# Fitting a nanobody to RlpA

How can a binder cover a surface where oily side chains sit among charges and exposed loop backbone? Burying the oily parts sheds water, but any polar group buried with them needs a new partner. This is the problem posed by our site on RlpA, an endolytic peptidoglycan transglycosylase from Gammaproteobacteria.

Target: MLKISLRGLLFSIFCASSSFVYAAEEGIASYYSDVFQGKKTASGSVYDRNKLTGAHKKIPFGTKVKITDLKNNKSVIVTITDRGPYSKKRIVDLSYAAAKEIDLIKAGISKVKLEIIE

Starting nanobody: EVQLVESGGGLVQPGGSLRLSCAASGSIADDYLMAWYRQAPGKGRELVAGITYGGRIIYADSVKGRFTISRDNAKNTLYLQMNSLRPEDTAVYYCAFLDLGYGGDLRKTYWGQGTLVTVSS

Co-folded model of the target and the binder:
């Protein structure tokens, strides 16, 4: 009689090993102009230059992402709260505070790696 | 490099309307904020309205519902339709081009020459 389903449970444990890392996205980062201070974002939250936030074309609002500057290896974790940038090369716009943490302010742009944390 | 030429200013009665234009030429980046600023006598420049390359529009609270910013991409021309004008709208209006590709507090801001709007009875 065919009652052998224990092999399915073992491969369910294999699904628990799905702790594989999300694929990283690489591209150009910049940061918000202060003209946006106090204005609503696409999520409905208000942009505050002093909070650690970011804009991305597709990543769901509320998602935490790690941004690593590929030149200096500094990183910052931000919450996605907004949509954009809609330029061809930029993948993320950072709040002023987040950009400051990775020394992006003076350079204005840098190549970064983006990794979803949550 | 960007050149900006404003036009359309003038004298108008309170409650009247004006339409400002700003023709942009030169090396137009695809990642920008085009904006109208104004400067009343004895005051600093203040943002009135802006529109990004991607179409996000921002307004100062003092002009919401009265002013409409728009853009003609084929002509690289920015417009400001100003309705229900008040004496406190009297200022020199400047077109500005902010290159967002260099960060939020841009070192590369280009300005037009300004066009005077006077609202007086």
């Amino acid at each position: 009689m065919l009652k052998i389903s224990l092999r399915g449970l073992l491969f369910s444990i294999f699904c628990a090993s799905s702790s594989f890392v999300y694929a990283a996205e690489e591209g150009i980062a910049s940061y918000y102009s202060d003209v946006f201070q106090g204005k609503k974002t696409a999520s409905g939250s208000v942009y505050d230059r002093n909070k650690l936030t970011g804009a991305h074309k597709k990543i769901p609002f509320g998602t935490k992402v790690k941004i690593t500057d590929l030149k200096n290896n500094k990183s910052v974790i931000v919450t996605i709260t907004d949509r954009g940038p809609y330029s061809k090369k930029r993948i993320v716009d950072l709040s002023y505070a987040a950009a400051k943490e990775i020394d992006l302010i003076k350079a204005g742009i840098s190549k970064v790696k983006l990794e979803i944390i949550e | 490099e960007v050149q900006l030429v404003e036009s359309g200013g003038g004298l108008v009665q309170p409650g009247g309307s004006l339409r400002l234009s700003c023709a942009a030429s030169g090396s137009i980046a695809d990642d920008y904020l085009m904006a109208w600023y104004r400067q009343a006598p004895g005051k600093g420049r203040e943002l009135v309205a802006g529109i990004t390359y991607g179409g996000r529009i921002i307004y100062a609270d003092s002009v919401k519902g009265r002013f409409t910013i728009s853009r003609d991409n084929a002509k690289n021309t920015l417009y400001l339709q100003m309705n229900s004008l008040r004496p406190e709208d009297t200022a020199v209006y400047y077109c500005a081009f902010l290159d967002l590709g260099y960060g939020g507090d841009l070192r590369k801001t280009y300005w037009g020459q300004g066009t005077l709007v006077t609202v007086s009875s």

Every structure and binding outcome here is computed, and none is measured. Numbering runs sequentially along each chain, with no antibody scheme. Residues belong to the binder unless marked as the target's, and each variant is compared with the working design, the best so far.

## The CDR2 and CDR3 loops

Problem: Y53, in CDR2, has no steady target contact. Does Y53I weaken or strengthen the predicted association?

Solution: It strengthens it, and the swap is kept. I53 packs against target Y86, and D31 trades its contact with target S87 for a hydrogen bond to that tyrosine's backbone. A compact, branched side chain probably fits better here.

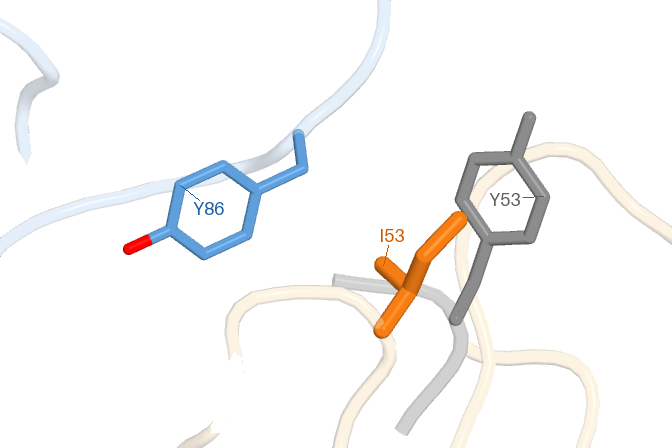
Y53I beside target Y86, with old side chains gray, new ones orange and target residues blue. In every panel, a dashed line is a polar contact in that particular model; the text follows the consensus of the predictions, so the two can differ.

Problem: D105, in CDR3, grazes target K106. What verdict would you give D105P?

Solution: Very unfavourable; predicted binding drops sharply, and no reliable pose emerges. Proline restricts the backbone, perhaps in a way this version of the loop cannot accommodate.

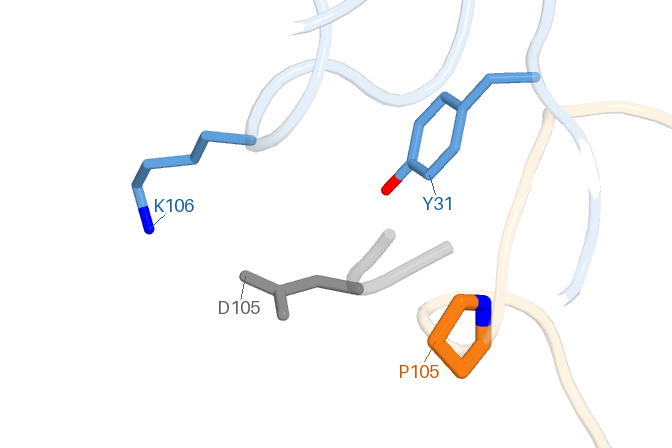
D105P, overlaid on the earlier pose, near target Y31 and K106.

Problem: G54, in CDR2, only brushes target Y86. In what direction, if any, would G54I move binding?

Solution: Far upward in the prediction, so the swap joins the working design. I54 rests against target Y86, plausibly covering ring surface that glycine left exposed. Framework L47 reaches target V35 as L33 lets go, and several backbone hydrogen bonds rearrange.

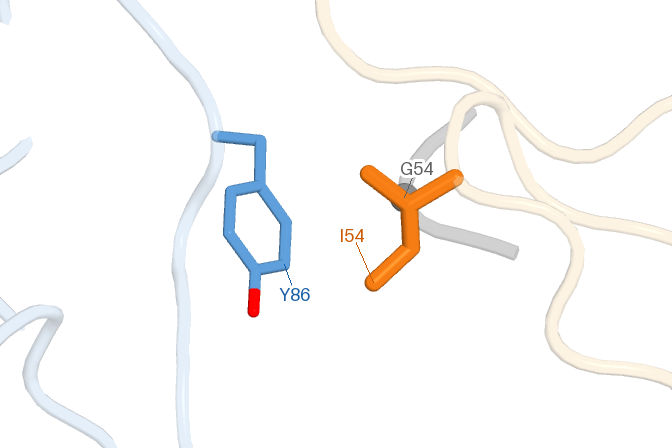
G54I beside target Y86.

Problem: G101, in CDR3, lightly touches target S30 and R90. Which direction does binding move with G101S?

Solution: Downward, as modelled. The backbone of S101 hydrogen-bonds to target R90, but D31 loses its hold on target Y86, and D30 its bond to target K88. The gain in CDR3 may come at CDR1's expense.

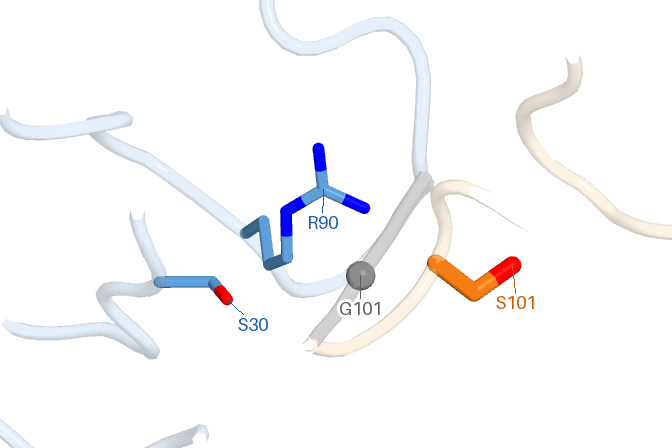
G101S with target S30 and R90.

## The aromatic patch and surrounding loops

Problem: D31, in CDR1, contacts target Y86 and S87 and forms a salt bridge with target R90. In CDR2, I54 meets target Y86, I58 covers target V35, F36 and K39, and Y59's backbone bonds to that lysine. Is binding worse or better with D31Y+I54R+I58T+Y59S?

Solution: Much worse by prediction, with no dependable pose. Losing the charge pair and hydrophobic cover could both matter, but no single swap can be blamed.

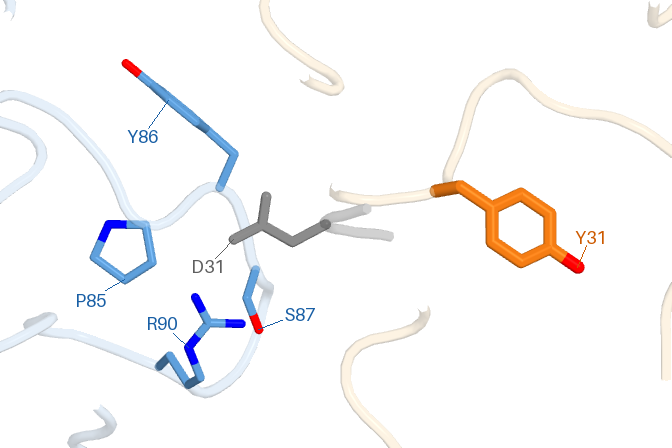
D31Y, overlaid on the earlier pose, with target P85, Y86, S87 and R90.

Problem: L106, in CDR3, makes no lasting target contact. Does L106K weaken or strengthen the association?

Solution: It weakens it in the model. The new lysine skims target K106 and A107, while I58 leaves target V35 and backbone bonds shift. Repulsion between the lysines may contribute.

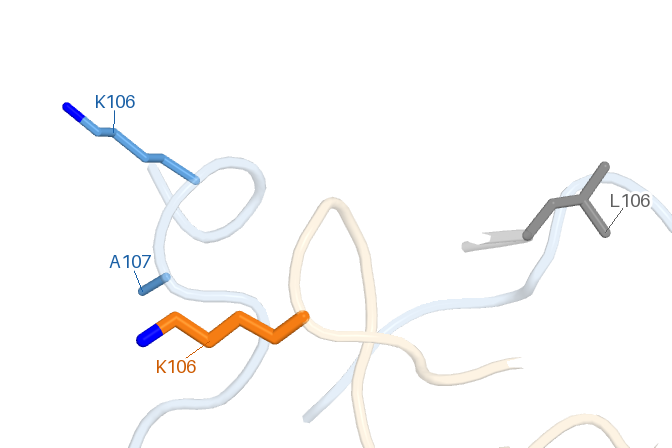
L106K near target K106 and A107, with the old binder overlaid on the new pose.

Problem: Y102, in CDR3, lies against target G108 and I109, and its backbone bonds to target S30. What is your verdict on Y102R?

Solution: Strongly unfavourable; computed binding falls. R102 scarcely reaches those residues, and G103 loses its backbone bond with target Y31. In this loop, arginine apparently cannot replace the ring's packing.

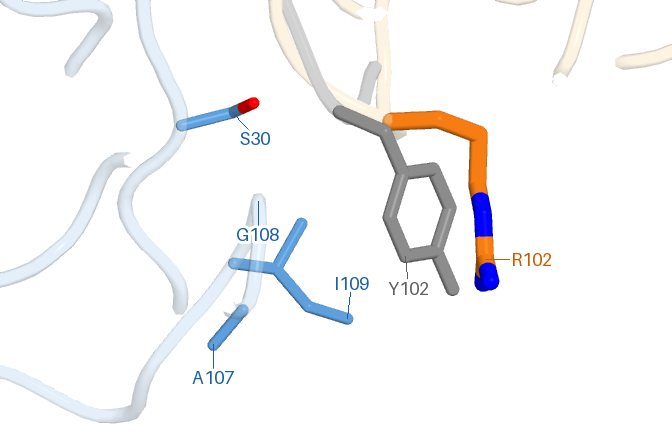
Y102R with target S30, A107, G108 and I109.

Problem: L33, in CDR1, grazes target V35, and I54 packs against target Y86. In CDR3, L100 contacts target F36, and G101 brushes target S30 and R90. Which way, if any, would L33W+I54Y+L100M+G101Y move binding?

Solution: Steeply downward in the prediction, leaving no credible pose. The added rings may crowd the interface, though their effects cannot be separated.

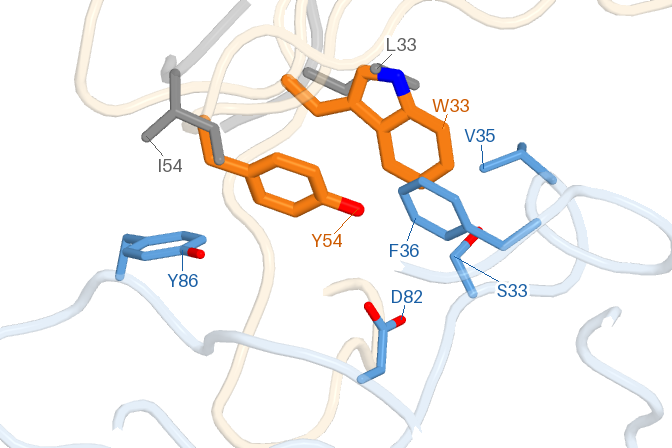
I54Y and L33W, overlaid on the earlier pose, with target S33, V35, F36, D82 and Y86.

## CDR3 and its neighbours

Problem: In the present working design, D105 has no steady partner on the target. Which direction does binding move with D105P now?

Solution: Far downward again, as computed. P105 just grazes target Y31. Y102 loses its bond to target S30 and its packing on target G108, suggesting that proline displaces this neighbour.

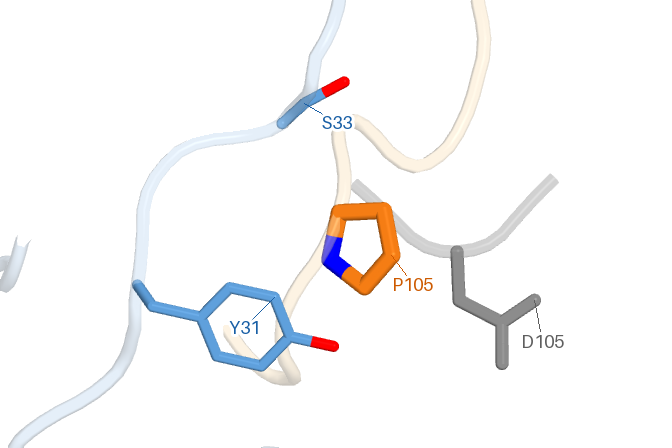
D105P near target Y31 and S33.

Problem: I28, in CDR1, and D105 lack steady target contacts. G101 brushes target S30 and R90, while Y102 engages target S30, G108 and I109. Is binding worse or better with I28F+G101S+Y102R+D105P?

Solution: Better, the model predicts, and all four swaps are carried forward. R102 bonds to the backbone of target A107 and packs against target I109, P105 meets target K106, and L33 and L98 reach target V35. S101 touches the target only lightly, and F28 has no steady contact.

Each of these CDR3 swaps lowered predicted binding alone, so together they may support a different loop shape. I28F is never tested separately, and its share is unknown.

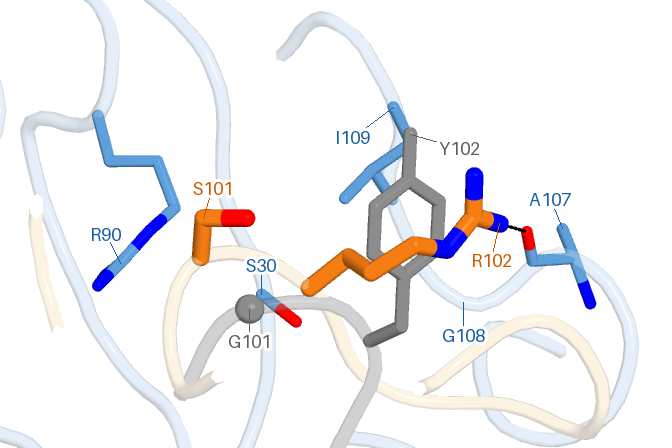
Y102R and G101S with target S30, R90, A107, G108 and I109.

Problem: I54 covers target Y86. In CDR3, L100 engages target F36 and R90, G103's backbone bonds to target S30 and G108, and R107 contacts target Y31 and S33. Does I54F+L100M+G103V+R107K weaken or strengthen the association?

Solution: It greatly weakens the predicted association, and the pose becomes uncertain. Valine may not suit G103's backbone shape, but any of the swaps could contribute.

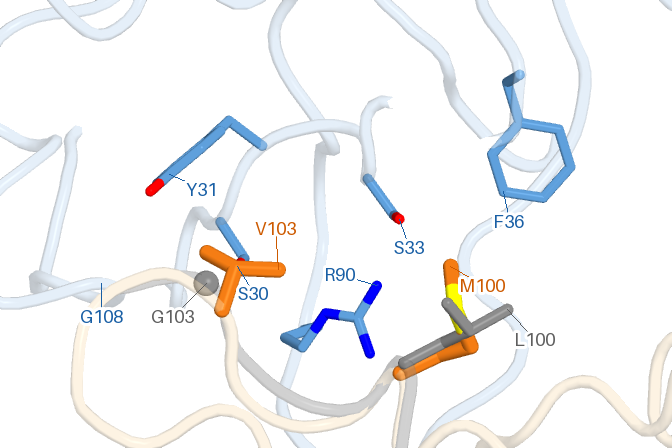
L100M and G103V with target S30, Y31, S33, F36, R90 and G108.

Problem: G104, in CDR3, hydrogen-bonds through its backbone to target Y31. What verdict would you give G104L?

Solution: Very unfavourable for predicted binding. The bond survives, yet L47 and L98 leave target V35, and D30 leaves target S87. Making room for a side chain may shift the whole binder.

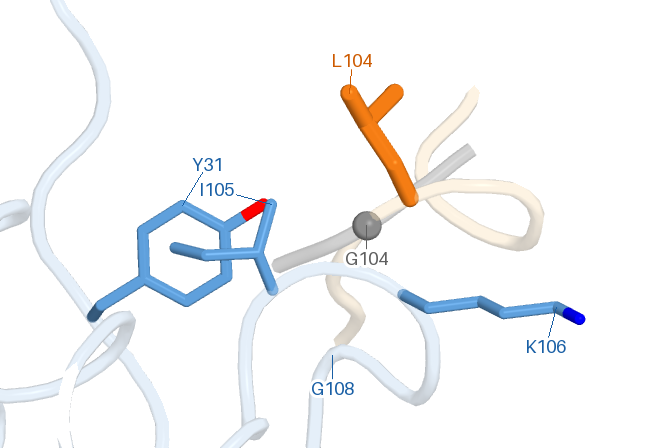
G104L with target Y31, I105, K106 and G108.

## Polar contacts in CDR1 and CDR3

Problem: D31 holds target Y86 and pairs with target R90, but lies near the like charge of target D93. In what direction, if any, would D31N move binding?

Solution: Sharply downward, as modelled. N31 makes only glancing contact with target P85, R90 and D93. Asparagine is similar in size but neutral, so the salt bridge probably outweighs the nearby repulsion.

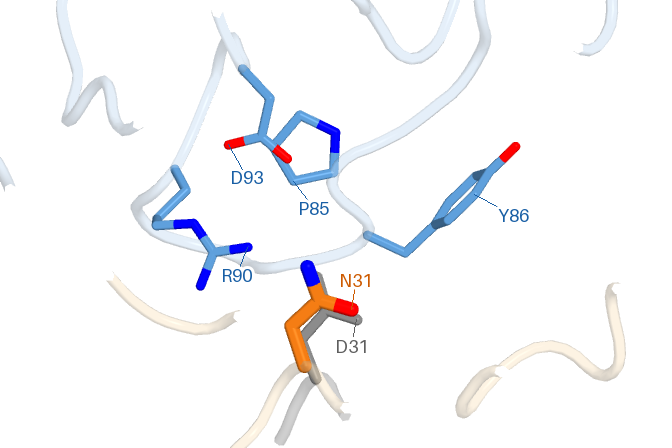
D31N with target P85, Y86, R90 and D93.

Problem: In CDR1, D30 rests on target S87 and L33 on target V35. L100 engages target F36 and R90, and G103 bonds to target S30 and G108. Which direction does binding move with D30N+L33I+L100G+G103L?

Solution: Far downward in the prediction, without a trustworthy pose. Stripping cover from target F36 and adding bulk at G103 are both possible causes.

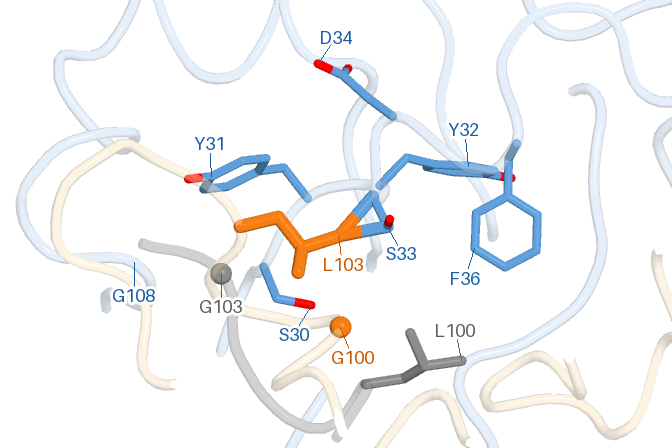
G103L and L100G with target S30, Y31, Y32, S33, D34, F36 and G108.

Problem: R107 bonds to the backbone of target Y31 and lies against target S33. Is binding worse or better with R107L?

Solution: Much worse, by computation. L107 finds no steady contact, and P105 slips off target K106. Leucine lacks arginine's reach and side-chain hydrogen-bond donors, which likely explains the loss.

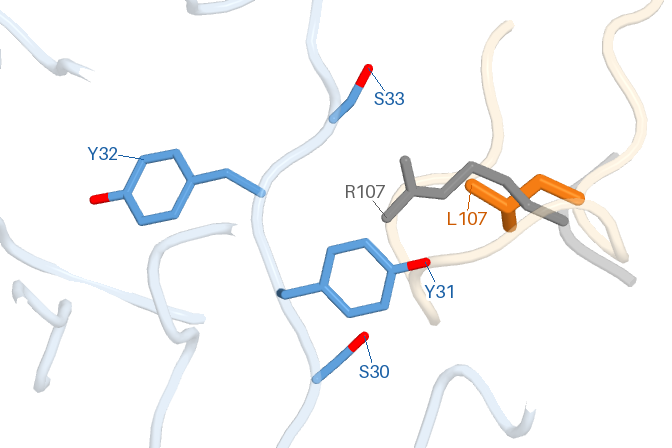
R107L with target S30, Y31, Y32 and S33.

Problem: L33 packs against target V35, Y59 grazes target K39, S101 brushes target R90 and I109, and G104 bonds to target Y31. Does L33Q+Y59K+S101D+G104D weaken or strengthen the association?

Solution: It is predicted to weaken it severely, and no convincing pose appears. Burying new polar groups may be costly, but the culprit is not isolated.

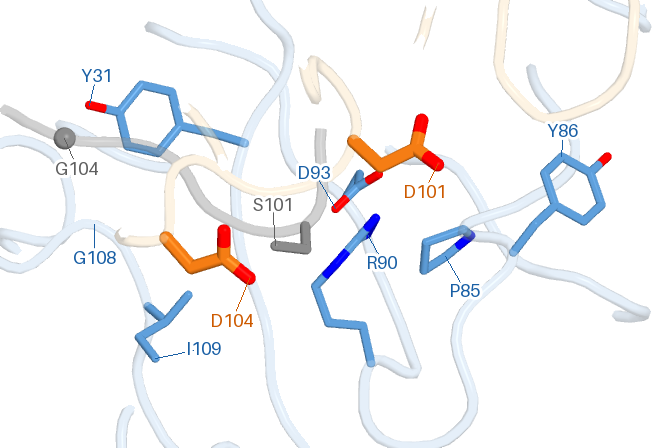
G104D and S101D, overlaid on the earlier pose, with target Y31, P85, Y86, R90, D93, G108 and I109.

Problem: G104 still offers its backbone to target Y31. What is your verdict on G104F?

Solution: Strongly unfavourable; expected binding plunges, and the model cannot place the binder reliably. As with leucine, there may be too little room for the side chain.

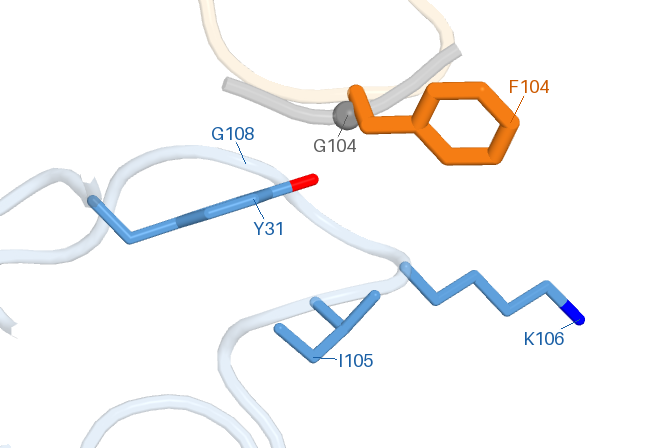
G104F with target Y31, I105, K106 and G108.

## The whole interface

The best design carries I28F+Y53I+G54I+G101S+Y102R+D105P. Its modelled interface is confident, and its predicted binding is far better than the starting nanobody's.

Final nanobody: EVQLVESGGGLVQPGGSLRLSCAASGSFADDYLMAWYRQAPGKGRELVAGITIIGRIIYADSVKGRFTISRDNAKNTLYLQMNSLRPEDTAVYYCAFLDLSRGGPLRKTYWGQGTLVTVSS

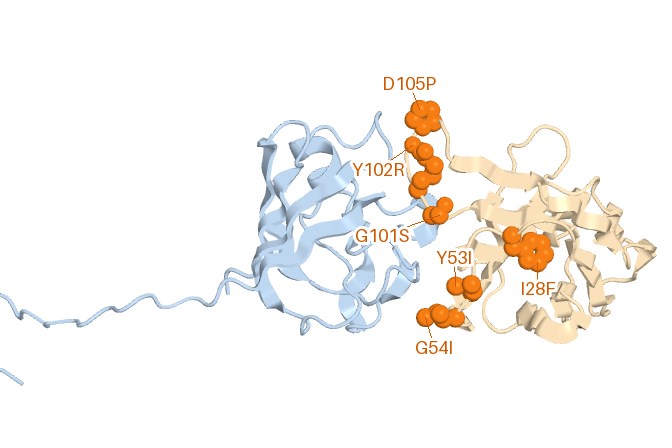
The final complex, with target pale blue, binder pale orange and changed side chains as orange spheres.

What does this target want? The predictions favor aliphatic cover for its exposed hydrophobic residues: I54 on target Y86, L100 and I58 on target F36, and L33, L47 and L98 around target V35. They favor an acid at binder position 31 facing target R90, and an arginine at 107 reaching the backbone of target Y31. R56 also pairs with target D82, though no variant tests it.

In CDR3, the predictions favor glycine at 104 and, less certainly, at 103, where the backbone itself bonds to the target. Avoid bulk there, a lysine at binder position 106, and neutral replacements for D31 or R107. S101, R102 and P105 are favored only as a set, tested together with F28, so judge swaps in this loop alongside their neighbours.